# Shaping a nanobody against a short-chain dehydrogenase-like protein

Our target is a short-chain dehydrogenase-like domain-containing protein from Erythrobacteraceae: MGEARHVDWECQRDLPQGALNAHTFFVSQMLPIVREAIEDAACLSLTVALPPAGSDHDGWRKSLAGDLARTYAPKRVNIAGGEPGAALDRVLDYLKDAPGVTGHYVQAHD

Our starting binder is a nanobody of 113 residues: QVQLQESGGGLVQAGGSLRLSCAASGNIFIFYFMGWYRQAPGKEREFVAAIRSGGSTDYADSVKGRFTISRDNAKNTVYLQMNSLKPEDTAVYYCASGRGAYWGQGTQVTVSS

Structure prediction before any mutation:
């Protein structure tokens, strides 16, 4: 283990279509993995990058980011959205190093 | 628990080639950022190459043009093709992910003259 860390993960696969289905899938299949990573004593900050999605997904993504941040404070937990590329890079770099920025869902835009 | 496993190191003559692999075990996430670092005896660990999940790459000046990083997201594996090897490339090579959150145990590369 060693030094305190920031973790940035990307969802490997497309989420199921539809906001309810995607939310359900994330909570059942991905959230336990995220929680294990956050619970590591060396982890100070975690960001999960999700594929782009329509605004009908904003609600569950924002709520989940907030719940994780409140549960694991003072660790910072954020969710990013976007396709891999320069815009997502800028979001991930920002979230890695922004003191006090936690509980947000931040979408990458060109 | 996420683990990184390097392979492909060894002894090679100057001018030769090696291909390193690093497999990340066992979850439905991939690391957005994966890369290679190296450490020669008595020296600080130094950056070698990095690749993002979308394919864009960065290289240290000392290896640019000789080393190529690539990845297979379906296999959650990153590769380092090392050509035109020089004795100064001799080091333990480490796979890294999560912007340094996780490290492999390292694989030795030795380049003889």
């Amino acid at each position: 283990m060693g030094e305190a860390r920031h973790v940035d993960w990307e969802c490997q696969r497309d989420l199921p279509q539809g906001a309810l289905n995607a939310h359900t899938f994330f909570v059942s299949q991905m959230l336990p993995i995220v929680r294990e990573a956050i619970e590591d004593a060396a982890c100070l900050s975690l960001t999960v990058a999700l594929p782009p999605a329509g605004s009908d997904h904003d609600g569950w993504r924002k709520s989940l980011a907030g719940d994780l941040a409140r549960t694991y404070a003072p660790k910072r937990v954020n969710i990013a959205g976007g396709e891999p590329g320069a815009a997502l890079d800028r979001v991930l770099d920002y979230l890695k190093d922004a003191p006090g920025v936690t509980g947000h869902y931040v979408q990458a835009h060109d | 628990q996420v683990q990184l496993q390097e392979s492909g190191g060894g002894l090679v003559q100057a001018g030769g080639s090696l291909r390193l692999s690093c497999a990340a075990s066992g979850n439905i996430f991939i690391f957005y950022f994966m890369g290679w670092y190296r450490q020669a005896p008595g020296k600080e660990r130094e950056f070698v190459a990095a690749i993002r999940s979308g394919g864009s790459t960065d290289y240290a000046d000392s290896v640019k043009g000789r080393f190529t990083i690539s990845r297979d997201n379906a296999k959650n594996t990153v590769y380092l093709q090392m050509n035109s090897l020089k004795p100064e490339d001799t080091a333990v090579y480490y796979c890294a992910s999560g912007r340094g959150a996780y490290w492999g145990q390292g694989t030795q590369v030795t380049v003889s003259s």

The site spans the target's strand from H6 to C11, the adjoining loops, and helical patches around M30 and I33 on one hand and D89 and L92 on the other. All structures and verdicts on binding here come from computation, and none from experiment.

We number each chain sequentially, without an antibody numbering scheme. Each design puts a mutation into the template, our best binder so far, and is compared with it.

## 1. N27Q

We begin in the nanobody's CDR1, where N27 rests against the target's I33. Glutamine lengthens the side chain by one carbon. The modelled interface deteriorates, and we keep the starting template. No reliable pose emerges, so the cause is unclear.

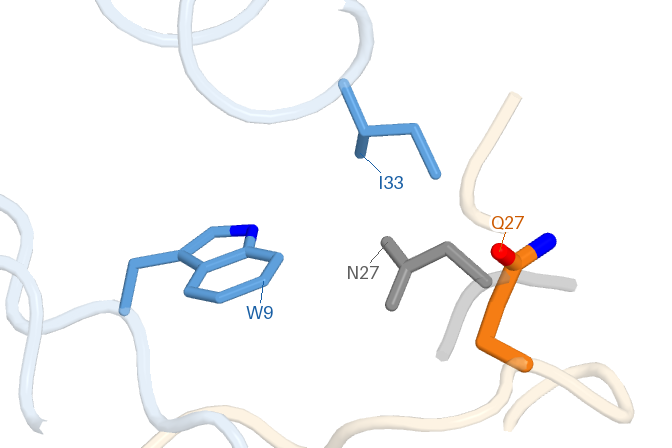
N27Q is shown near the target's W9 and I33, with the old side chain gray, the new one orange and target residues blue. Here and below, any dashes link polar atoms that lie close in one sampled model; only those that persist from model to model count as bonds in the text.

## 2. F29Y

Binder F29 sits among the target's W9, E10, C11, M30, I33, V34 and V48, and tyrosine adds a hydroxyl to its ring. The result is a large predicted loss, with no convincing placement of the binder. This largely hydrophobic pocket probably has little room, or no partner, for a polar tip.

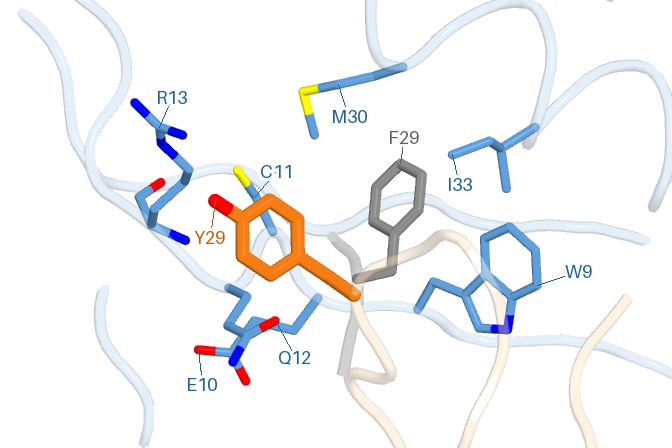
F29Y is overlaid on the template's pose, among target residues including W9, C11, M30 and I33.

## 3. F31R

Two residues along, F31 lies against the target's W9. What happens with arginine here? Predicted affinity is far lower, and the pose becomes uncertain. A flexible, charged chain is presumably a poor substitute for a flat ring beside this tryptophan.

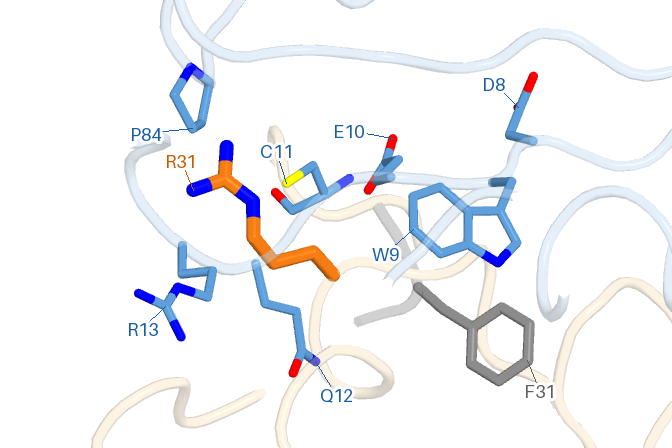
F31R appears with the target's D8 to R13 and P84.

## 4. R52N

In CDR2, R52 packs against the target's D89 and forms a salt bridge with it. Asparagine is shorter and neutral. The modelled interface improves, and R52N enters the template.

N52 hydrogen-bonds to D89. Nearby, binder Y32 gains a hydrogen bond to the backbone of target G85, and binder F33 now meets D89 and L92. Some contacts go, including the hydrogen bond from binder A101 to target R5. The smaller residue may let the neighbouring rings settle closer while still giving D89 a partner.

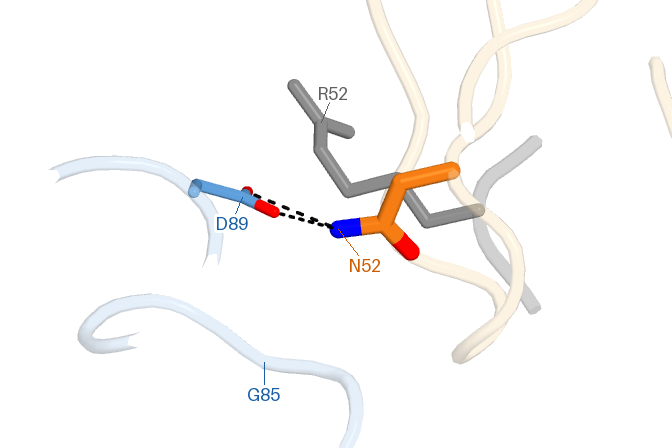
R52N is shown beside the target's G85 and D89.

## 5. Y32F

Binder Y32 pairs its backbone with the target's D8, touches D8, E10, P84, L88, D89 and L92, and hydrogen-bonds to G85 and D89. Phenylalanine removes just the hydroxyl. The modelled interface deteriorates sharply, leaving no dependable pose. The hydroxyl's hydrogen bonds are the likely reason, since the ring itself is still there.

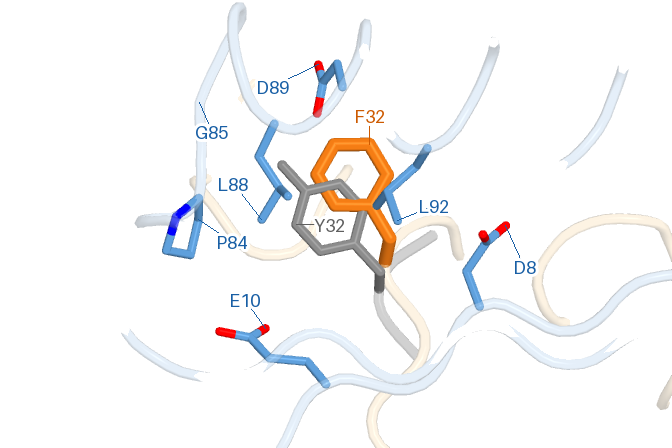
Y32F is laid onto the template's pose, with the target's D8, E10, P84, G85, L88, D89 and L92.

## 6. I28T

Back in CDR1, I28 makes a backbone hydrogen bond with the target's Q12 and leans on R13, M30 and I33. Threonine is similarly branched, but smaller and more polar. Predicted affinity is higher, so we carry I28T forward alongside R52N.

T28 keeps the backbone bond and the contacts with M30 and I33, but lets go of R13. Elsewhere, binder V2 reaches target W9, R99 reaches H6, and Y102 hydrogen-bonds to D40, while F29 leaves V48. With no new partner for threonine itself, a small reseating of the binder may explain the gain.

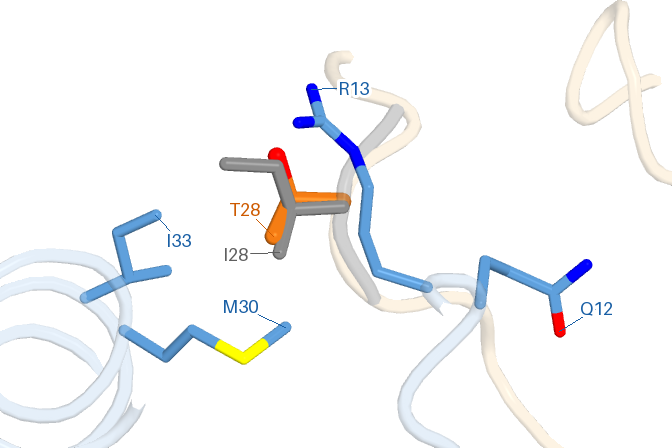
I28T is drawn with the target's Q12, R13, M30 and I33.

## 7. R99D

Now to CDR3, where R99 touches the target's H6 and K96 and forms salt bridges with D8 and D93. Aspartate reverses the charge. This brings a large predicted loss, and the model cannot place the binder with confidence. Repulsion from those two target aspartates is a plausible cause.

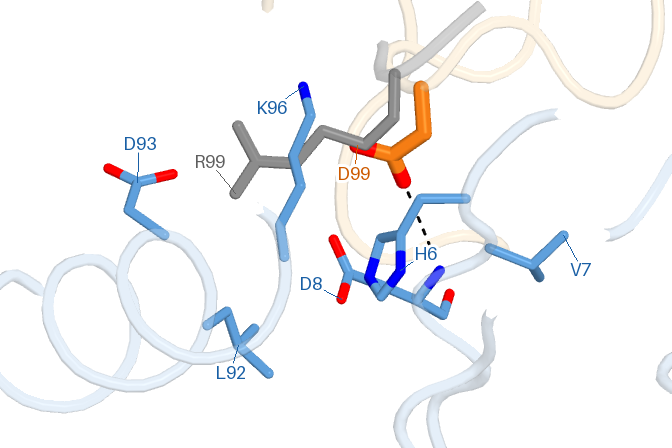
R99D is shown among target residues including H6, D8, D93 and K96.

## 8. S53D

In CDR2, S53 hydrogen-bonds to the target's E10, and we replace it with aspartate. Predicted affinity is much lower, with no trustworthy pose. Serine can donate a hydrogen bond to glutamate, whereas a charged aspartate cannot and probably repels it.

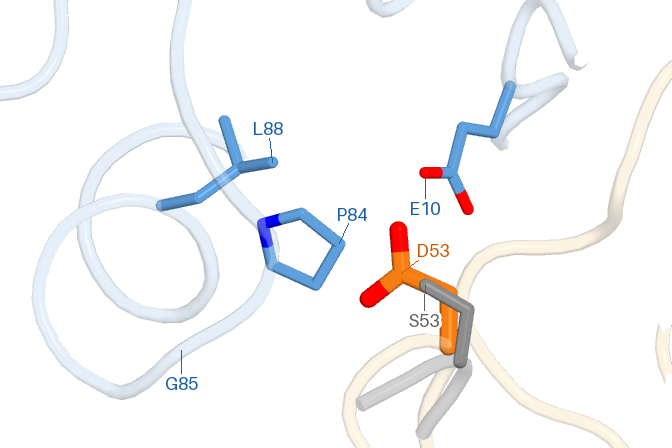
S53D is superimposed on the template's pose, near the target's E10, P84, G85 and L88.

## 9. A101P

A101, in CDR3, packs against the target's R5. Proline adds a ring and restricts the backbone. We get a predicted gain, and A101P joins R52N and I28T in the template.

P101 keeps R5 and also reaches the target's V7 and A42. That apparently outweighs losing the contact of binder V2 with W9, along with R99's contact with H6 and its salt bridge to D8. The ring probably fills a small nonpolar space, and it may also steady the loop.

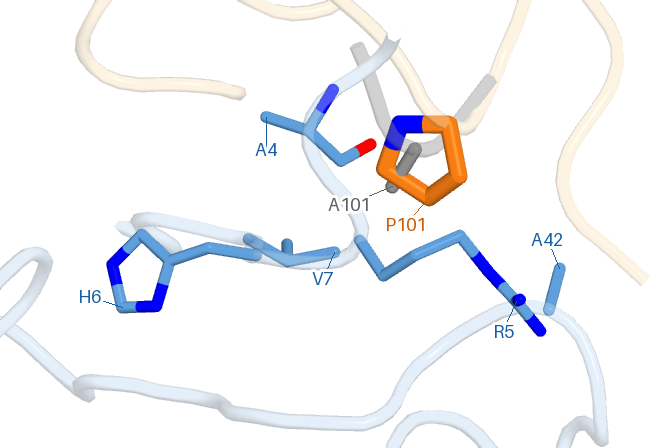
A101P appears with the target's A4 to V7 and A42.

## 10. G100V

Next door, binder G100 only grazes the target's A4 and H6. Valine puts a branched side chain there. The modelled interface deteriorates greatly.

V100 merely brushes target residues E3 to H6. Binder P101 loses V7 and A42, and F33 loses L92, even as R99 gains salt bridges to D8 and D93. Glycine may permit the loop shape that seats the proline.

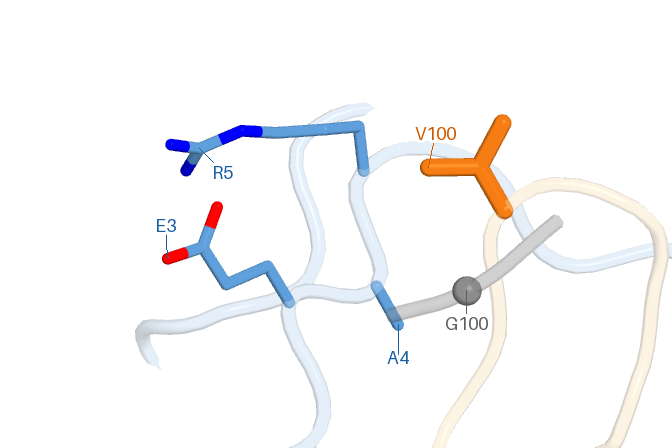
G100V is shown beside the target's E3, A4 and R5.

## 11. Y102F

Binder Y102 touches the target's V7 and D40 and hydrogen-bonds to D40. Phenylalanine takes away its hydroxyl. The predicted loss is large.

The pose shifts, and F102 ends up against target Q12. Binder T28 loses I33, and F33 loses D89 and L92, although R99 again gains its salt bridges. The bond to D40 may help hold the whole nanobody in position.

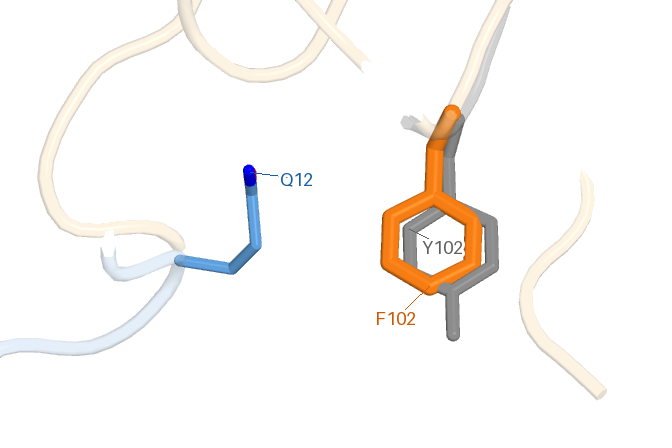
Y102F is drawn with the target's Q12, with the old binder laid onto the new pose.

## 12. G54E

G54, in CDR2, makes only glancing contact with the target's P84. With glutamate in its place, predicted affinity is far lower and no clear pose is found. Crowding, repulsion from the acidic surroundings, or a loop that needs glycine could each be responsible.

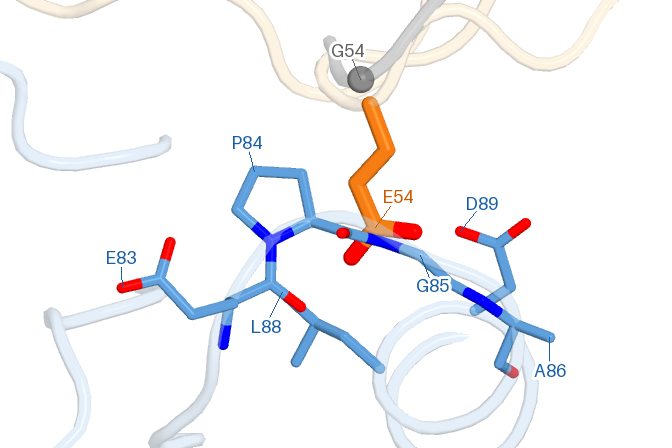
G54E is overlaid on the template's pose, near the target's E83 to A86, L88 and D89.

## 13. F29L

We return to binder F29, now surrounded by the target's W9, E10, C11, F26, M30, I33 and V34. Leucine is hydrophobic too, but smaller and not aromatic. The modelled interface deteriorates markedly.

L29 reaches only W9 and I33, and binder F33 loses target D8. Taken with F29Y, this suggests a pocket closely matched to phenylalanine, which leucine underfills.

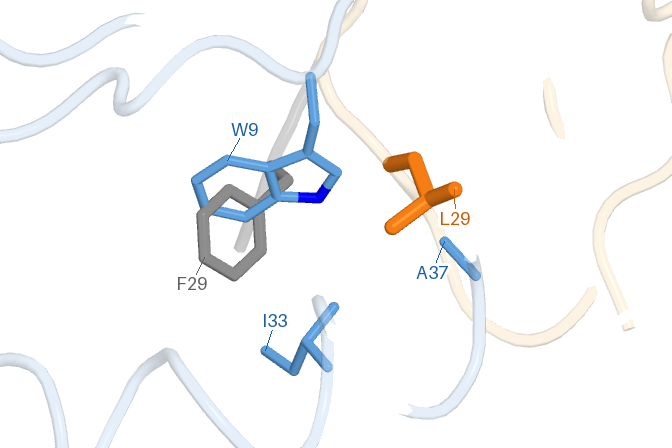
F29L is shown with the target's W9, I33 and A37, with the old binder placed on the new pose.

## 14. S53G

Here we strip binder S53 to glycine, removing the side chain that hydrogen-bonds to the target's E10. A large predicted loss follows.

G53 scarcely meets E10 and P84. Binder T28 loses its backbone bond to Q12 and its contact with I33, which N27 picks up. Since glycine adds no charge, the serine seems to contribute something of its own, most likely that hydrogen bond.

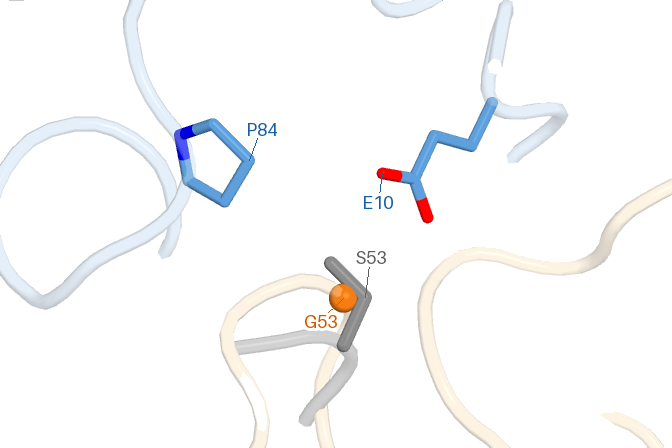
S53G appears beside the target's E10 and P84.

## 15. Y32G

Binder Y32 still bridges the target's strand at D8 and E10 and the stretch from P84 to L92. Glycine removes both ring and hydroxyl. Predicted affinity is much lower, and the binder has no well-defined position. This fits Y32F: both mutations remove the hydroxyl, and this one presumably leaves a cavity too.

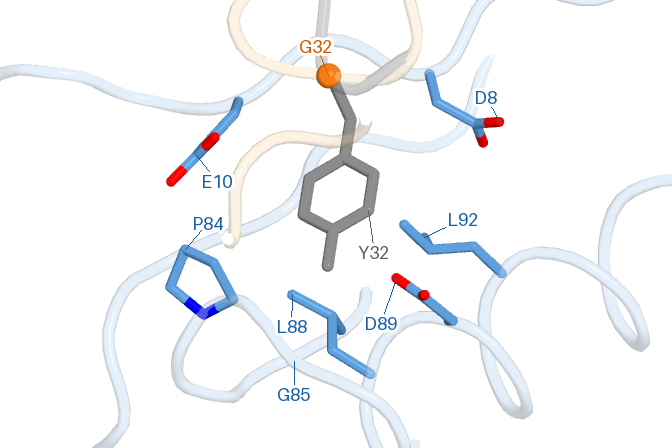
Y32G is laid onto the template's pose, among target residues including D8, G85, D89 and L92.

## 16. I30S

In CDR1, I30 pairs its backbone with the target's E10 and packs against Q12. Serine is smaller and polar. The modelled interface deteriorates substantially.

S30 keeps both interactions and adds hydrogen bonds to E10 and Q12, while binder N52 packs against D89. However, binder T28 loses its backbone bond to Q12, and F29 loses E10 and C11. Isoleucine, whose branching favors an extended backbone, may keep this segment aligned with the target's strand.

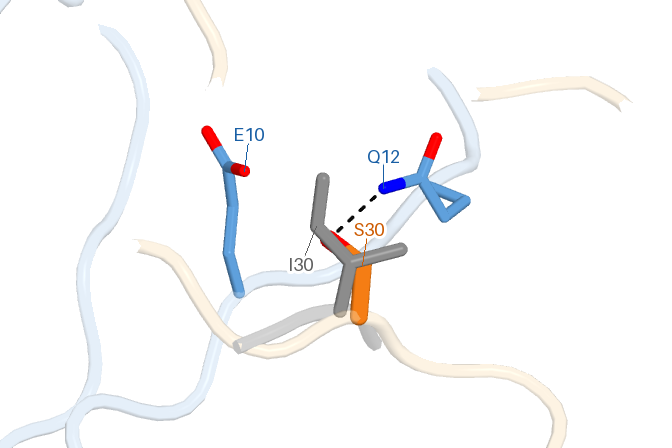
I30S is drawn with the target's E10 and Q12.

## 17. S53E

Binder S53, the hydrogen-bond partner of target E10, now becomes glutamate. We see a large predicted loss and no credible pose. Like aspartate and glycine, glutamate lacks the serine's hydroxyl, and its charge probably repels E10 as well.

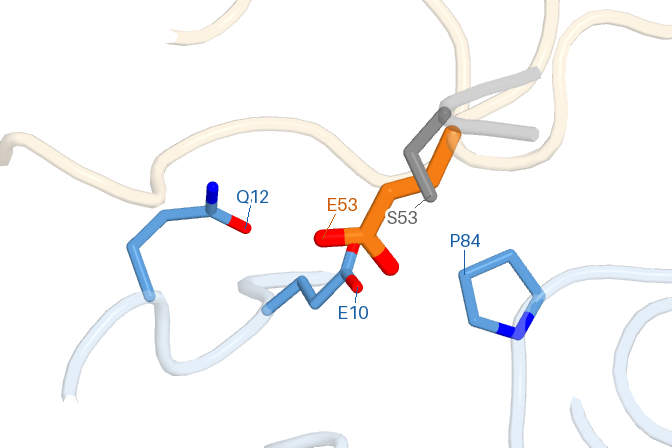
S53E is superimposed on the template's pose, near the target's E10, Q12 and P84.

## What this target wants

The best design carries I28T, R52N and A101P. Its predicted affinity is far higher than that of the starting nanobody, and its interface is modelled with confidence.

Here is its sequence: QVQLQESGGGLVQAGGSLRLSCAASGNTFIFYFMGWYRQAPGKEREFVAAINSGGSTDYADSVKGRFTISRDNAKNTVYLQMNSLKPEDTAVYYCASGRGPYWGQGTQVTVSS

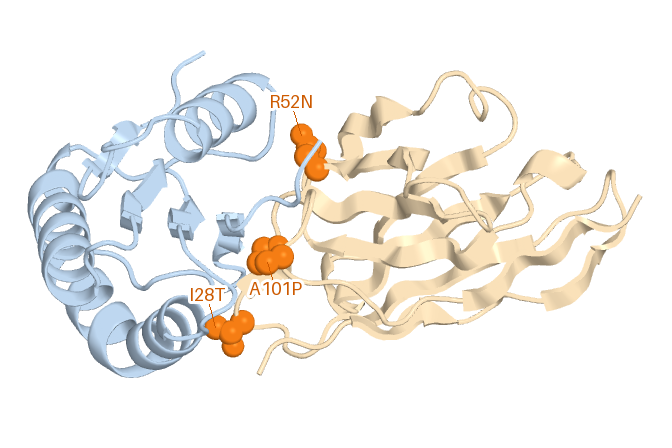
The whole final complex shows the target in pale blue, the binder in pale orange and the mutated side chains as orange spheres.

The predictions favor a CDR1 that runs along the target's strand, with binder T28, I30 and Y32 making backbone hydrogen bonds to Q12, E10 and D8. Keep F29 in the hydrophobic pocket, F31 against W9, and Y32 with its hydroxyl toward G85 and D89. Threonine is preferred to isoleucine at 28, isoleucine to serine at 30, and asparagine to glutamine at 27.

In CDR2, they favor small, neutral hydrogen-bond donors facing the target's acids: N52 for D89 and S53 for E10. In CDR3, they favor P101 against the target's V7 and A42, and Y102 bonded to D40.

The changes to avoid, by these predictions, are acidic side chains at binder positions 53, 54 and 99, bulk in place of G54 or G100, and removal of the hydroxyl from Y32 or Y102. Be wary, too, of chasing salt bridges. In the best model, R99 holds the target only through a backbone hydrogen bond to A4, and the designs that restore its bridges while disturbing the packing have much lower predicted affinity.